# Nanobody design review: a putative nucleic acid-binding protein from Acidobacteriaceae

Target: MQLAFWDSSSLVPLCVRQQPSKTVRELTLQYGLVVWWSTPAEMRAAFARLLRMGELTEIEHLGARQALDQLRLSWRELQPTEPLRAQAEALIDRFPLKAADALQLAAALAWCMDRPTHRPFISGDKQLISAASQLGFHAILS

Starting nanobody, numbered sequentially along the chain: QVQLVESGGGLVQVGGSLRLSCVVSGSFFSKSLIGWYRQAPGKRREMVADIESDGSTDYAGSVKGRFTISRDNAKKTSYLQMNNVKPEDTGVYYCRLWFLGQYWGQGTQVTVSS

Predicted starting complex, target first:
Amino acid sequence: MQLAFWDSSSLVPLCVRQQPSKTVRELTLQYGLVVWWSTPAEMRAAFARLLRMGELTEIEHLGARQALDQLRLSWRELQPTEPLRAQAEALIDRFPLKAADALQLAAALAWCMDRPTHRPFISGDKQLISAASQLGFHAILS
Amino acid sequence: QVQLVESGGGLVQVGGSLRLSCVVSGSFFSKSLIGWYRQAPGKRREMVADIESDGSTDYAGSVKGRFTISRDNAKKTSYLQMNNVKPEDTGVYYCRLWFLGQYWGQGTQVTVSS
């Protein structure tokens, strides 16, 4: 199974939607997960926010956390390094990115060893998809 | 914990029929999306049919008109009715339940012989 880099915004729907889109369901068949080190914390923050907003019940929030635990069993997780951080800082100079998004994109570049051609990058964030595409990734809006 | 068990696979002749069942243990069946998938040797697992919680269905083009997906919420079971089977329908058939995450069965073998 081919691997793709999945940013946090692409993974949250896998855990909180009762019936994810056909596109998302197909992506889970095609691509294994490569993620950034902070992704579990970002997803947990998203789950907590949805609970506070009343968009998840307590039971659904517990289910989302369990779904995250299942995803973690088989994913590849990129670890923080000083070169990765430096690259994220450079990306912020090139693209209108929040720090968290720049770190996601820098992790994806580390995964592909700065050779993004034909490497899938999956995100629900249009700005991040645009930046990934301009870097040469096969960017997929989820 | 959610468990899915497929059954009903076996040997079937070209042009014949077979019905697969996916029995789900655990809560949330009535709210879930159920999908049937298949995998031939050396190929990727591919979508065959989906049925949403409201009964809406979708089919892969290669099986449309020949296969029918259904669900029985009281029995926590999804069915895949396979009619007019072809050699390319050979493979391991899996069910997937999606509700706040995804769950897979172990699969059931379908072999179409001439």
């Amino acid at each position: 199974m081919q691997l793709a880099f999945w940013d946090s915004s692409s993974l949250v729907p896998l855990c909180v939607r009762q019936q994810p889109s056909k596109t998302v369901r197909e992506l889970t068949l095609q691509y294994g997960l490569v993620v950034w080190w902070s992704t579990p914390a970002e997803m947990r923050a998203a789950f907590a926010r949805l609970l506070r907003m009343g968009e998840l019940t307590e039971i659904e929030h517990l289910g989302a956390r369990q779904a995250l635990d299942q995803l973690r069993l088989s994913w590849r997780e990129l670890q923080p390094t000083e070169p990765l951080r430096a690259q994220a800082e450079a990306l912020i100079d090139r693209f209108p990115l929040k720090a968290a998004d720049a770190l996601q994109l820098a992790a994806a570049l580390a995964w592909c060893m700065d050779r993004p051609t034909h490497r899938p990058f999956i995100s629900g964030d249009k700005q991040l998809i645009s930046a990934a595409s301009q870097l040469g990734f096969h960017a997929i809006l989820s | 914990q959610v468990q899915l068990v497929e059954s009903g696979g076996g040997l079937v002749q070209v042009g014949g029929s077979l019905r697969l069942s996916c029995v789900v243990s655990g809560s949330f069946f009535s709210k879930s999306l159920i999908g049937w998938y298949r995998q031939a040797p050396g190929k990727r697992r591919e979508m065959v049919a989906d049925i949403e919680s409201d009964g809406s269905t979708d089919y892969a083009g290669s099986v449309k008109g020949r296969f029918t997906i259904s669900r029985d919420n009281a029995k926590k079971t999804s069915y895949l009715q396979m009619n007019n089977v072809k050699p390319e329908d050979t493979g391991v058939y899996y069910c997937r339940l999606w509700f706040l995450g995804q769950y897979w069965g172990q699969g059931t073998q379908v072999t179409v012989s001439s």

All structures and binding outcomes here were predicted by computer, and none was measured in the laboratory.

## Round 1: L100M

The binder's L100, in CDR3, lay against the target's V16 and E60. Carrying L100M, the binder was predicted to bind better than the starting design, and it became the running best.

M100 kept those contacts, reached the target's Q18 and formed a backbone-to-backbone hydrogen bond with the target's R17. Elsewhere, the binder's R96 no longer sat close to the like-charged target residue R25. Methionine is longer than leucine and unbranched, which probably let it follow the target's surface while the loop settled closer.

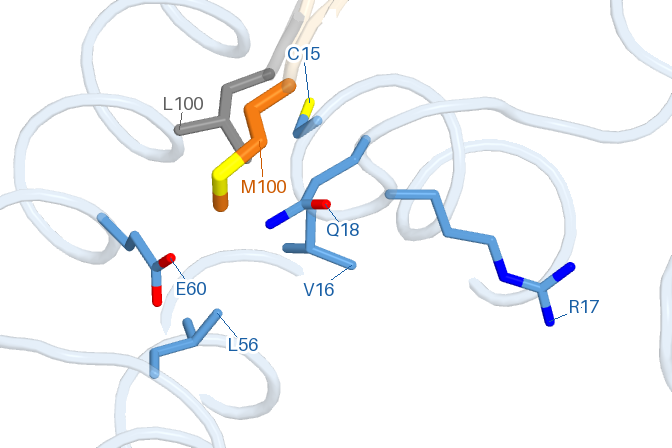
L100M beside target residues C15, V16, R17, Q18, L56 and E60, with the old side chain in gray, the new one in orange and the target's residues in blue. Each close-up shows one of several predicted models, with close polar atoms joined by dashes; the text counts only contacts that most of the models share.

## Round 2: D58V

In CDR2, the binder's D58 formed a salt bridge with the target's K22. The D58V variant was predicted to bind far more weakly than the running best and was dropped.

The variant could not be placed reliably on the target, so its contacts were unknown. Valine offers nothing to a lysine's positive charge, and losing that pairing was a likely part of the cost.

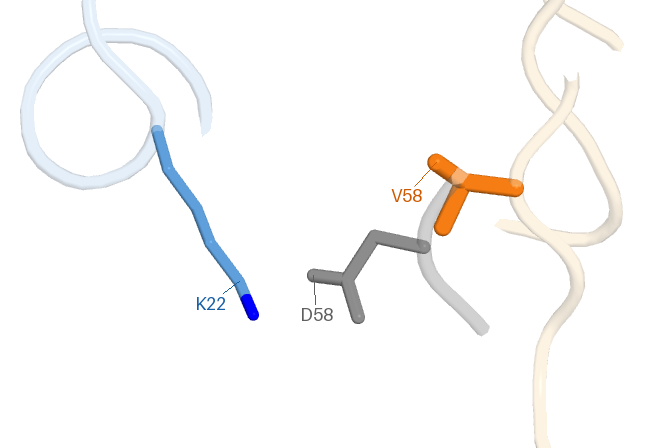
D58V with the target's K22.

## Round 3: S53V

The binder's S53, also in CDR2, hydrogen-bonded to the target's Q19 through both its backbone and its side chain. Predicted binding with S53V held about level, and the running best kept its serine.

V53 preserved the backbone bond and rested against Q19 in place of the side-chain bond. Either the hydroxyl contributed little or the new nonpolar contact made up for it.

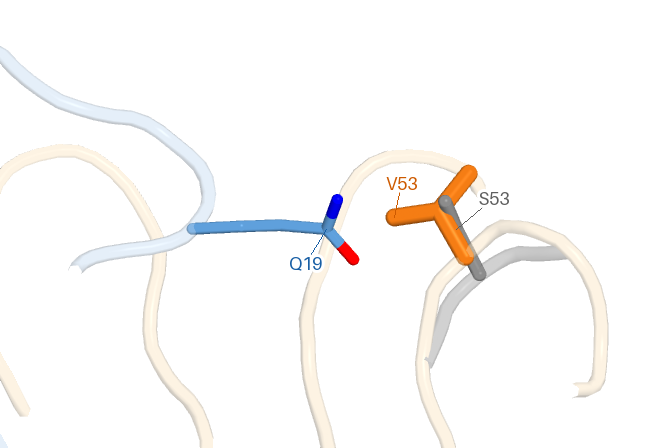
S53V with the target's Q19.

## Round 4: D50N

The binder's D50, in CDR2, made a salt bridge with the target's R25. Bearing the D50N substitution, the binder was predicted to bind less strongly than the running best, so D50 stayed.

N50 only grazed R25. The target's Q19 also lost its hydrogen bond to the backbone of the binder's S53 and gained one to the backbone of the binder's K31. Asparagine has nearly the shape of aspartate but no charge, which suggested that the charge was what held the arginine.

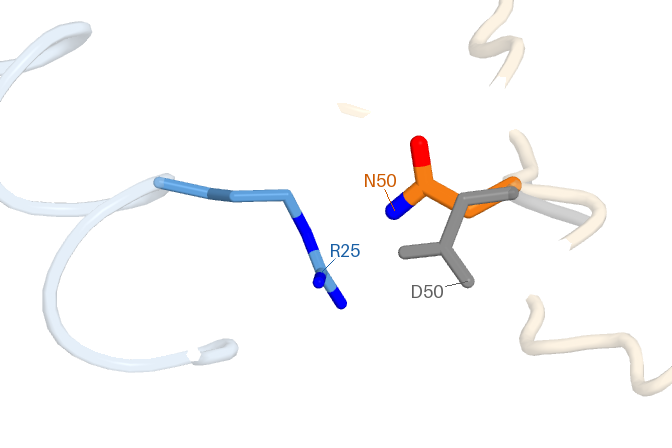
D50N with the target's R25.

## Round 5: D58L

This round returned to the binder's D58, the salt-bridge partner of the target's K22. For predicted binding, D58L was harmful relative to the running best, and it was not kept.

L58 lay against K22 but could not pair with its charge. With valine and leucine both faring worse than aspartate, nonpolar contact seemed a poor substitute for the salt bridge. The contacts did not explain why valine cost more.

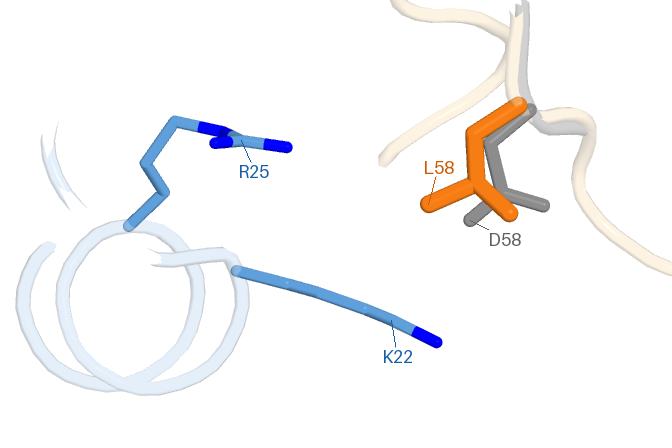
D58L with the target's K22 and R25.

## Round 6: R96Y

At the base of CDR3, the binder's R96 hydrogen-bonded to the target's T28. Carrying R96Y, the binder was predicted to bind far worse than the running best, and the arginine was retained.

No dependable model of the complex emerged. A rigid ring may have been unable to reproduce the reach and hydrogen bonding of arginine, or it may have disturbed the loop, but there were no contacts to test either idea against.

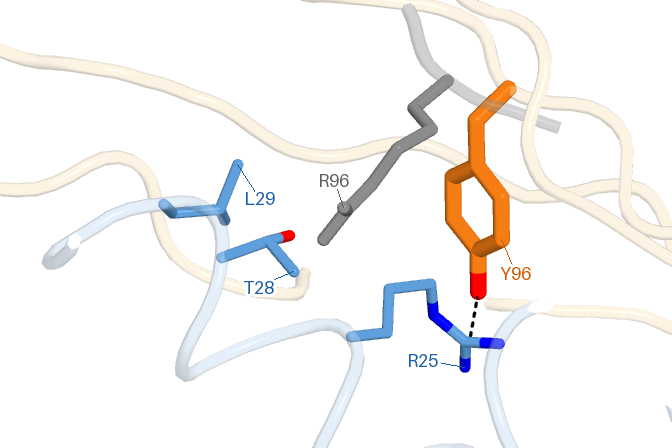
R96Y with the target's R25, T28 and L29.

## Round 7: Q102Y

The binder's Q102, in CDR3, made only glancing contact with the target's T28. The Q102Y variant was predicted to bind more tightly than the running best and replaced it, giving L100M/Q102Y.

Y102 rested against the target's T28 and L71, both in helices, and the neighboring binder residue Y103 came into contact with the target's Q70. In exchange, the target's Q19 lost its contact with the binder's L33 and its bond to the backbone of the binder's S53. The ring probably fitted a partly nonpolar patch that glutamine had left uncovered.

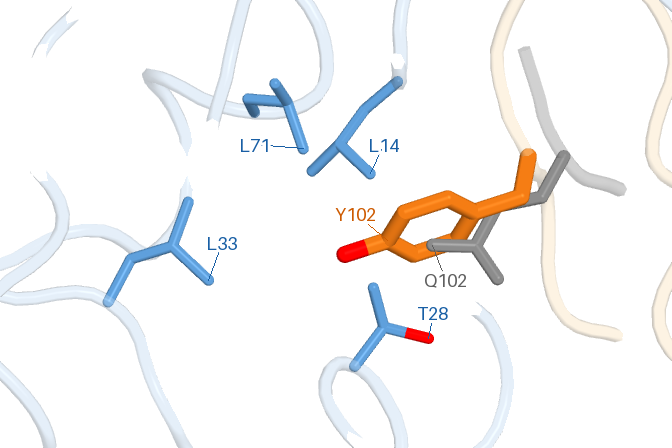
Q102Y with target residues L14, T28, L33 and L71.

## Round 8: L33M

In CDR1, the binder's L33 lay against the target's R25. Predicted binding with L33M stayed close to that of the running best, and the mutation was not carried forward.

M33 touched the same arginine and gained no new partner. Either nonpolar side chain could apparently cover the arginine's hydrocarbon stem, leaving no use for methionine's extra length.

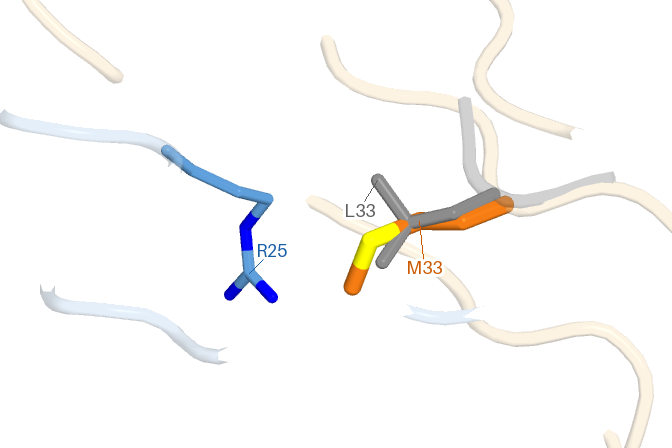
L33M with the target's R25.

## Round 9: F99Y

The binder's F99, in CDR3, leaned on the target's Q18. Bearing the F99Y substitution, the binder was predicted to bind with essentially unchanged strength, so the running best stood.

Y99 leaned on Q18 in the same way. The added hydroxyl found no hydrogen-bond partner on the target, which was probably why the two rings behaved alike.

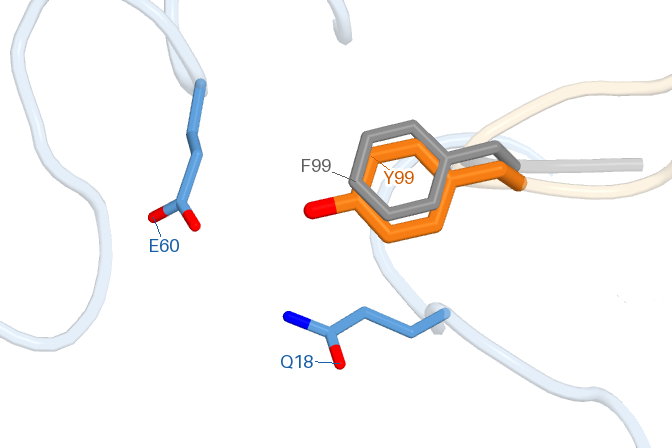
F99Y with the target's Q18 and E60.

## Round 10: Y103F

The binder's Y103, near the end of CDR3, touched the target's Q70. For predicted binding, Y103F was of little consequence, and the running best kept its tyrosine.

F103 maintained the contact with Q70. Whatever this position contributed seemed not to depend on the hydroxyl.

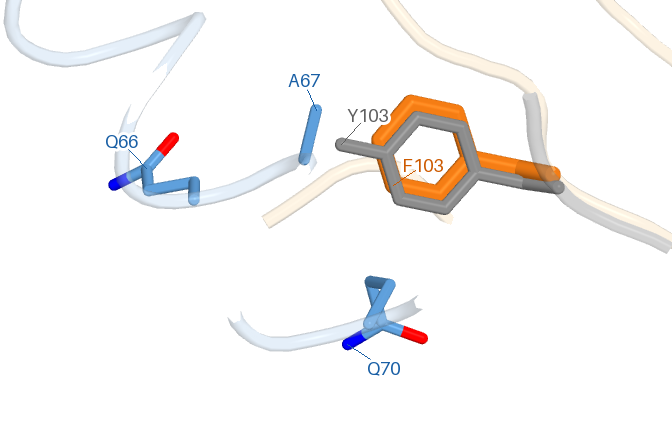
Y103F with the target's Q66, A67 and Q70.

## Round 11: F99G

The binder's F99 still rested against the target's Q18 when it was mutated again. Carrying F99G, the binder was predicted to bind far better than the running best, and F99G/L100M/Q102Y took over.

G99 only brushed the target's R17 and Q18, but the interface rearranged around it. In CDR1, the binder's K31 formed a salt bridge with the target's E60. The binder's L33 gained a backbone-to-backbone hydrogen bond with the target's Q18 and regained contact with the target's Q19. The binder gave up the backbone bond from M100 to the target's R17, along with the contacts of R45 with the target's L29 and of Y103 with the target's Q70.

An aromatic ring here, whether phenylalanine or tyrosine, may have held the target's loop around Q18 away from CDR1. Glycine's backbone freedom may also have helped CDR3 to settle. Either way, a side chain that touched the target had not necessarily been helping.

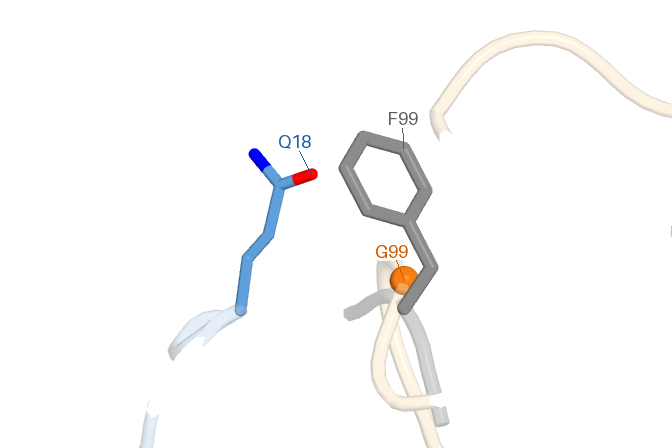
F99G with the target's Q18.

## Round 12: Y102W

In the running best, the binder's Y102 sat against the target's L14, T28 and L71. The Y102W variant was predicted to bind far more weakly and was set aside.

W102 touched the same residues, so the local contacts did not explain the drop. However, the adjacent binder residue G101 lost its backbone-to-backbone bond with the target's C15. The binder's K31 also lost its salt bridge to the target's E60, while the binder's R45 regained contact with the target's L29. The larger indole may have pushed CDR3 out of position, at a site that glutamine underfilled and tyrosine fitted.

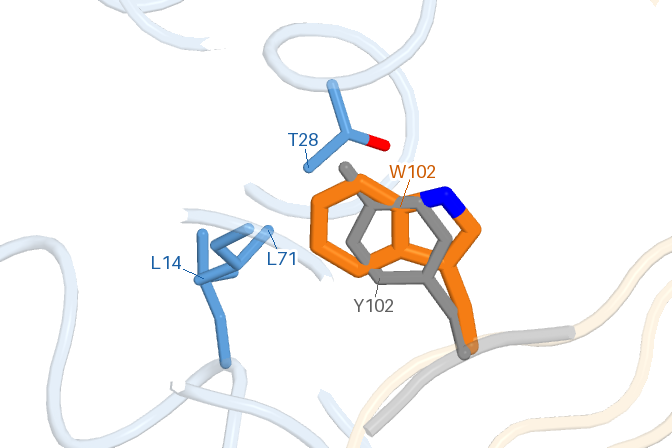
Y102W with the target's L14, T28 and L71.

## Round 13: L33P

The binder's L33 now touched the target's Q19 and R25 and shared a backbone-to-backbone hydrogen bond with the target's Q18. Predicted binding with L33P worsened sharply against the running best, and the leucine remained.

The modelled complex was too uncertain to interpret. Unlike leucine and methionine, proline has no backbone NH to donate and restricts the chain's shape, so it plausibly disrupted the pairing with Q18 or the local fold.

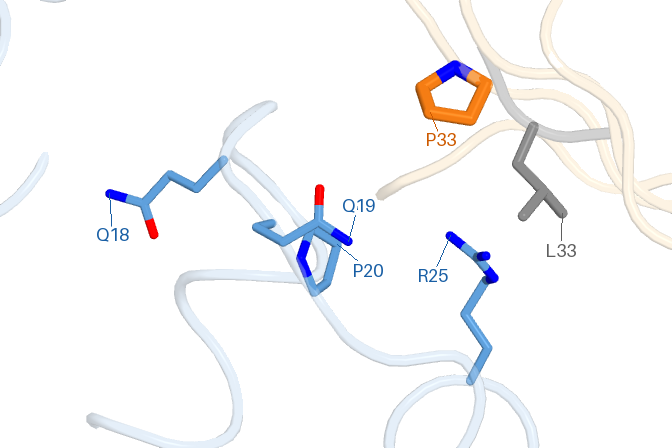
L33P with the target's Q18, Q19, P20 and R25.

## Round 14: Y103K

By this point, the binder's Y103 had no consistent contact with the target. Bearing the Y103K substitution, the binder was predicted to bind much less strongly than the running best, and the mutation was discarded.

K103 just reached the target's Q70, and the larger changes lay elsewhere. The binder's R96 lost its hydrogen bonds to the target's T28 and R25 backbone, and the binder's W98 left the target's Q18. The binder's F28 and Y102 newly touched the target's G63 and A67, respectively, and its M100 backbone bonded to the target's Q18. Since phenylalanine had been tolerated earlier, a ring at 103 may have supported the shape of CDR3 in a way that lysine could not.

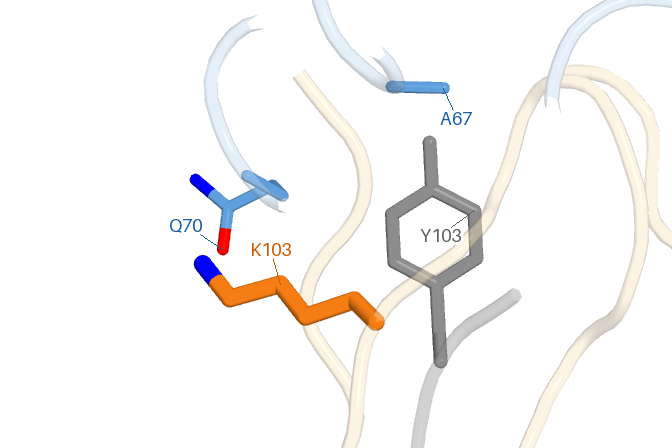
Y103K with the target's A67 and Q70.

## Round 15: K31S

The binder's K31, in CDR1, lay against the target's Q18 and formed a salt bridge with the target's E60. For predicted binding, K31S made little difference, and the running best was unchanged.

S31 gave up the salt bridge and hydrogen-bonded to Q18 instead. The new bond may have compensated, or the salt bridge may have been worth little. In either case, that bridge alone was unlikely to account for the gain with F99G or the loss with Y102W.

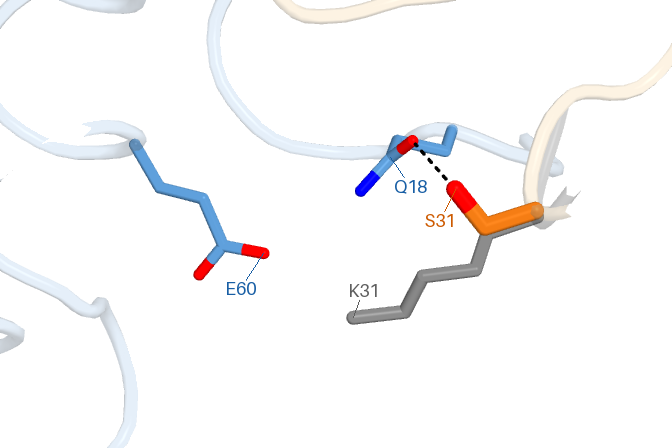
K31S with the target's Q18 and E60.

## The best design

The best design overall was F99G/L100M/Q102Y, with all its mutations in CDR3. It was predicted to bind far better than the starting nanobody, and its interface was modelled with confidence.

Final sequence: QVQLVESGGGLVQVGGSLRLSCVVSGSFFSKSLIGWYRQAPGKRREMVADIESDGSTDYAGSVKGRFTISRDNAKKTSYLQMNNVKPEDTGVYYCRLWGMGYYWGQGTQVTVSS

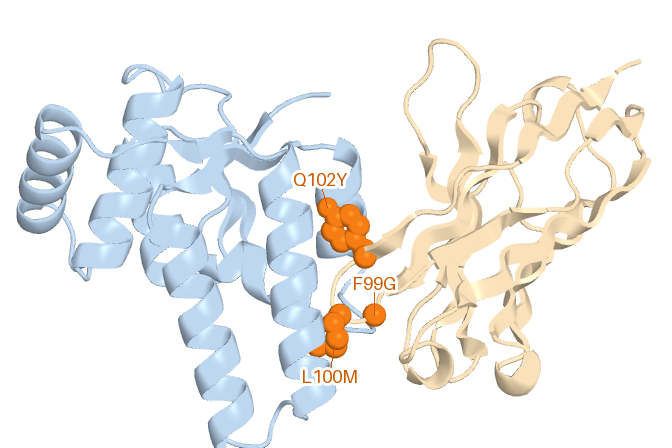
The whole final complex, with the target in pale blue, the binder in pale orange and the side chains that differ from the start as orange spheres.

## What this target wants from a binder

The predictions favored a closely fitted CDR3. On the binder, that meant glycine rather than an aromatic ring at 99, and a flexible methionine at 100 lying across the target's V16, Q18, E60 and G63. At 102, tyrosine suited the target's L14, T28 and L71 better than the smaller glutamine or the larger tryptophan. Arginine at 96 supplied hydrogen bonds to the target's T28 and R25 backbone, and an aromatic residue was favored at 103 even without steady target contact.

Outside CDR3, the predictions favored aspartates at binder positions 50 and 58, facing the target's R25 and K22. Binder position 33 accepted leucine or methionine, and in the best design its backbone paired with the target's Q18. Binder positions 31 and 53 tolerated the alternatives tried.

Other binder residues contributed contacts but were never mutated, so their preferences remained untested. W98 lay against the target's L14, Q18, P20 and R25, and G101 paired with the backbone of the target's L14 and C15. F28 touched the target's E60, while the framework residues Y37 and W104 covered the target's L29.

The predictions argued against removing the charge from either binder aspartate, and against proline at 33, tyrosine at 96, tryptophan at 102 and lysine at 103.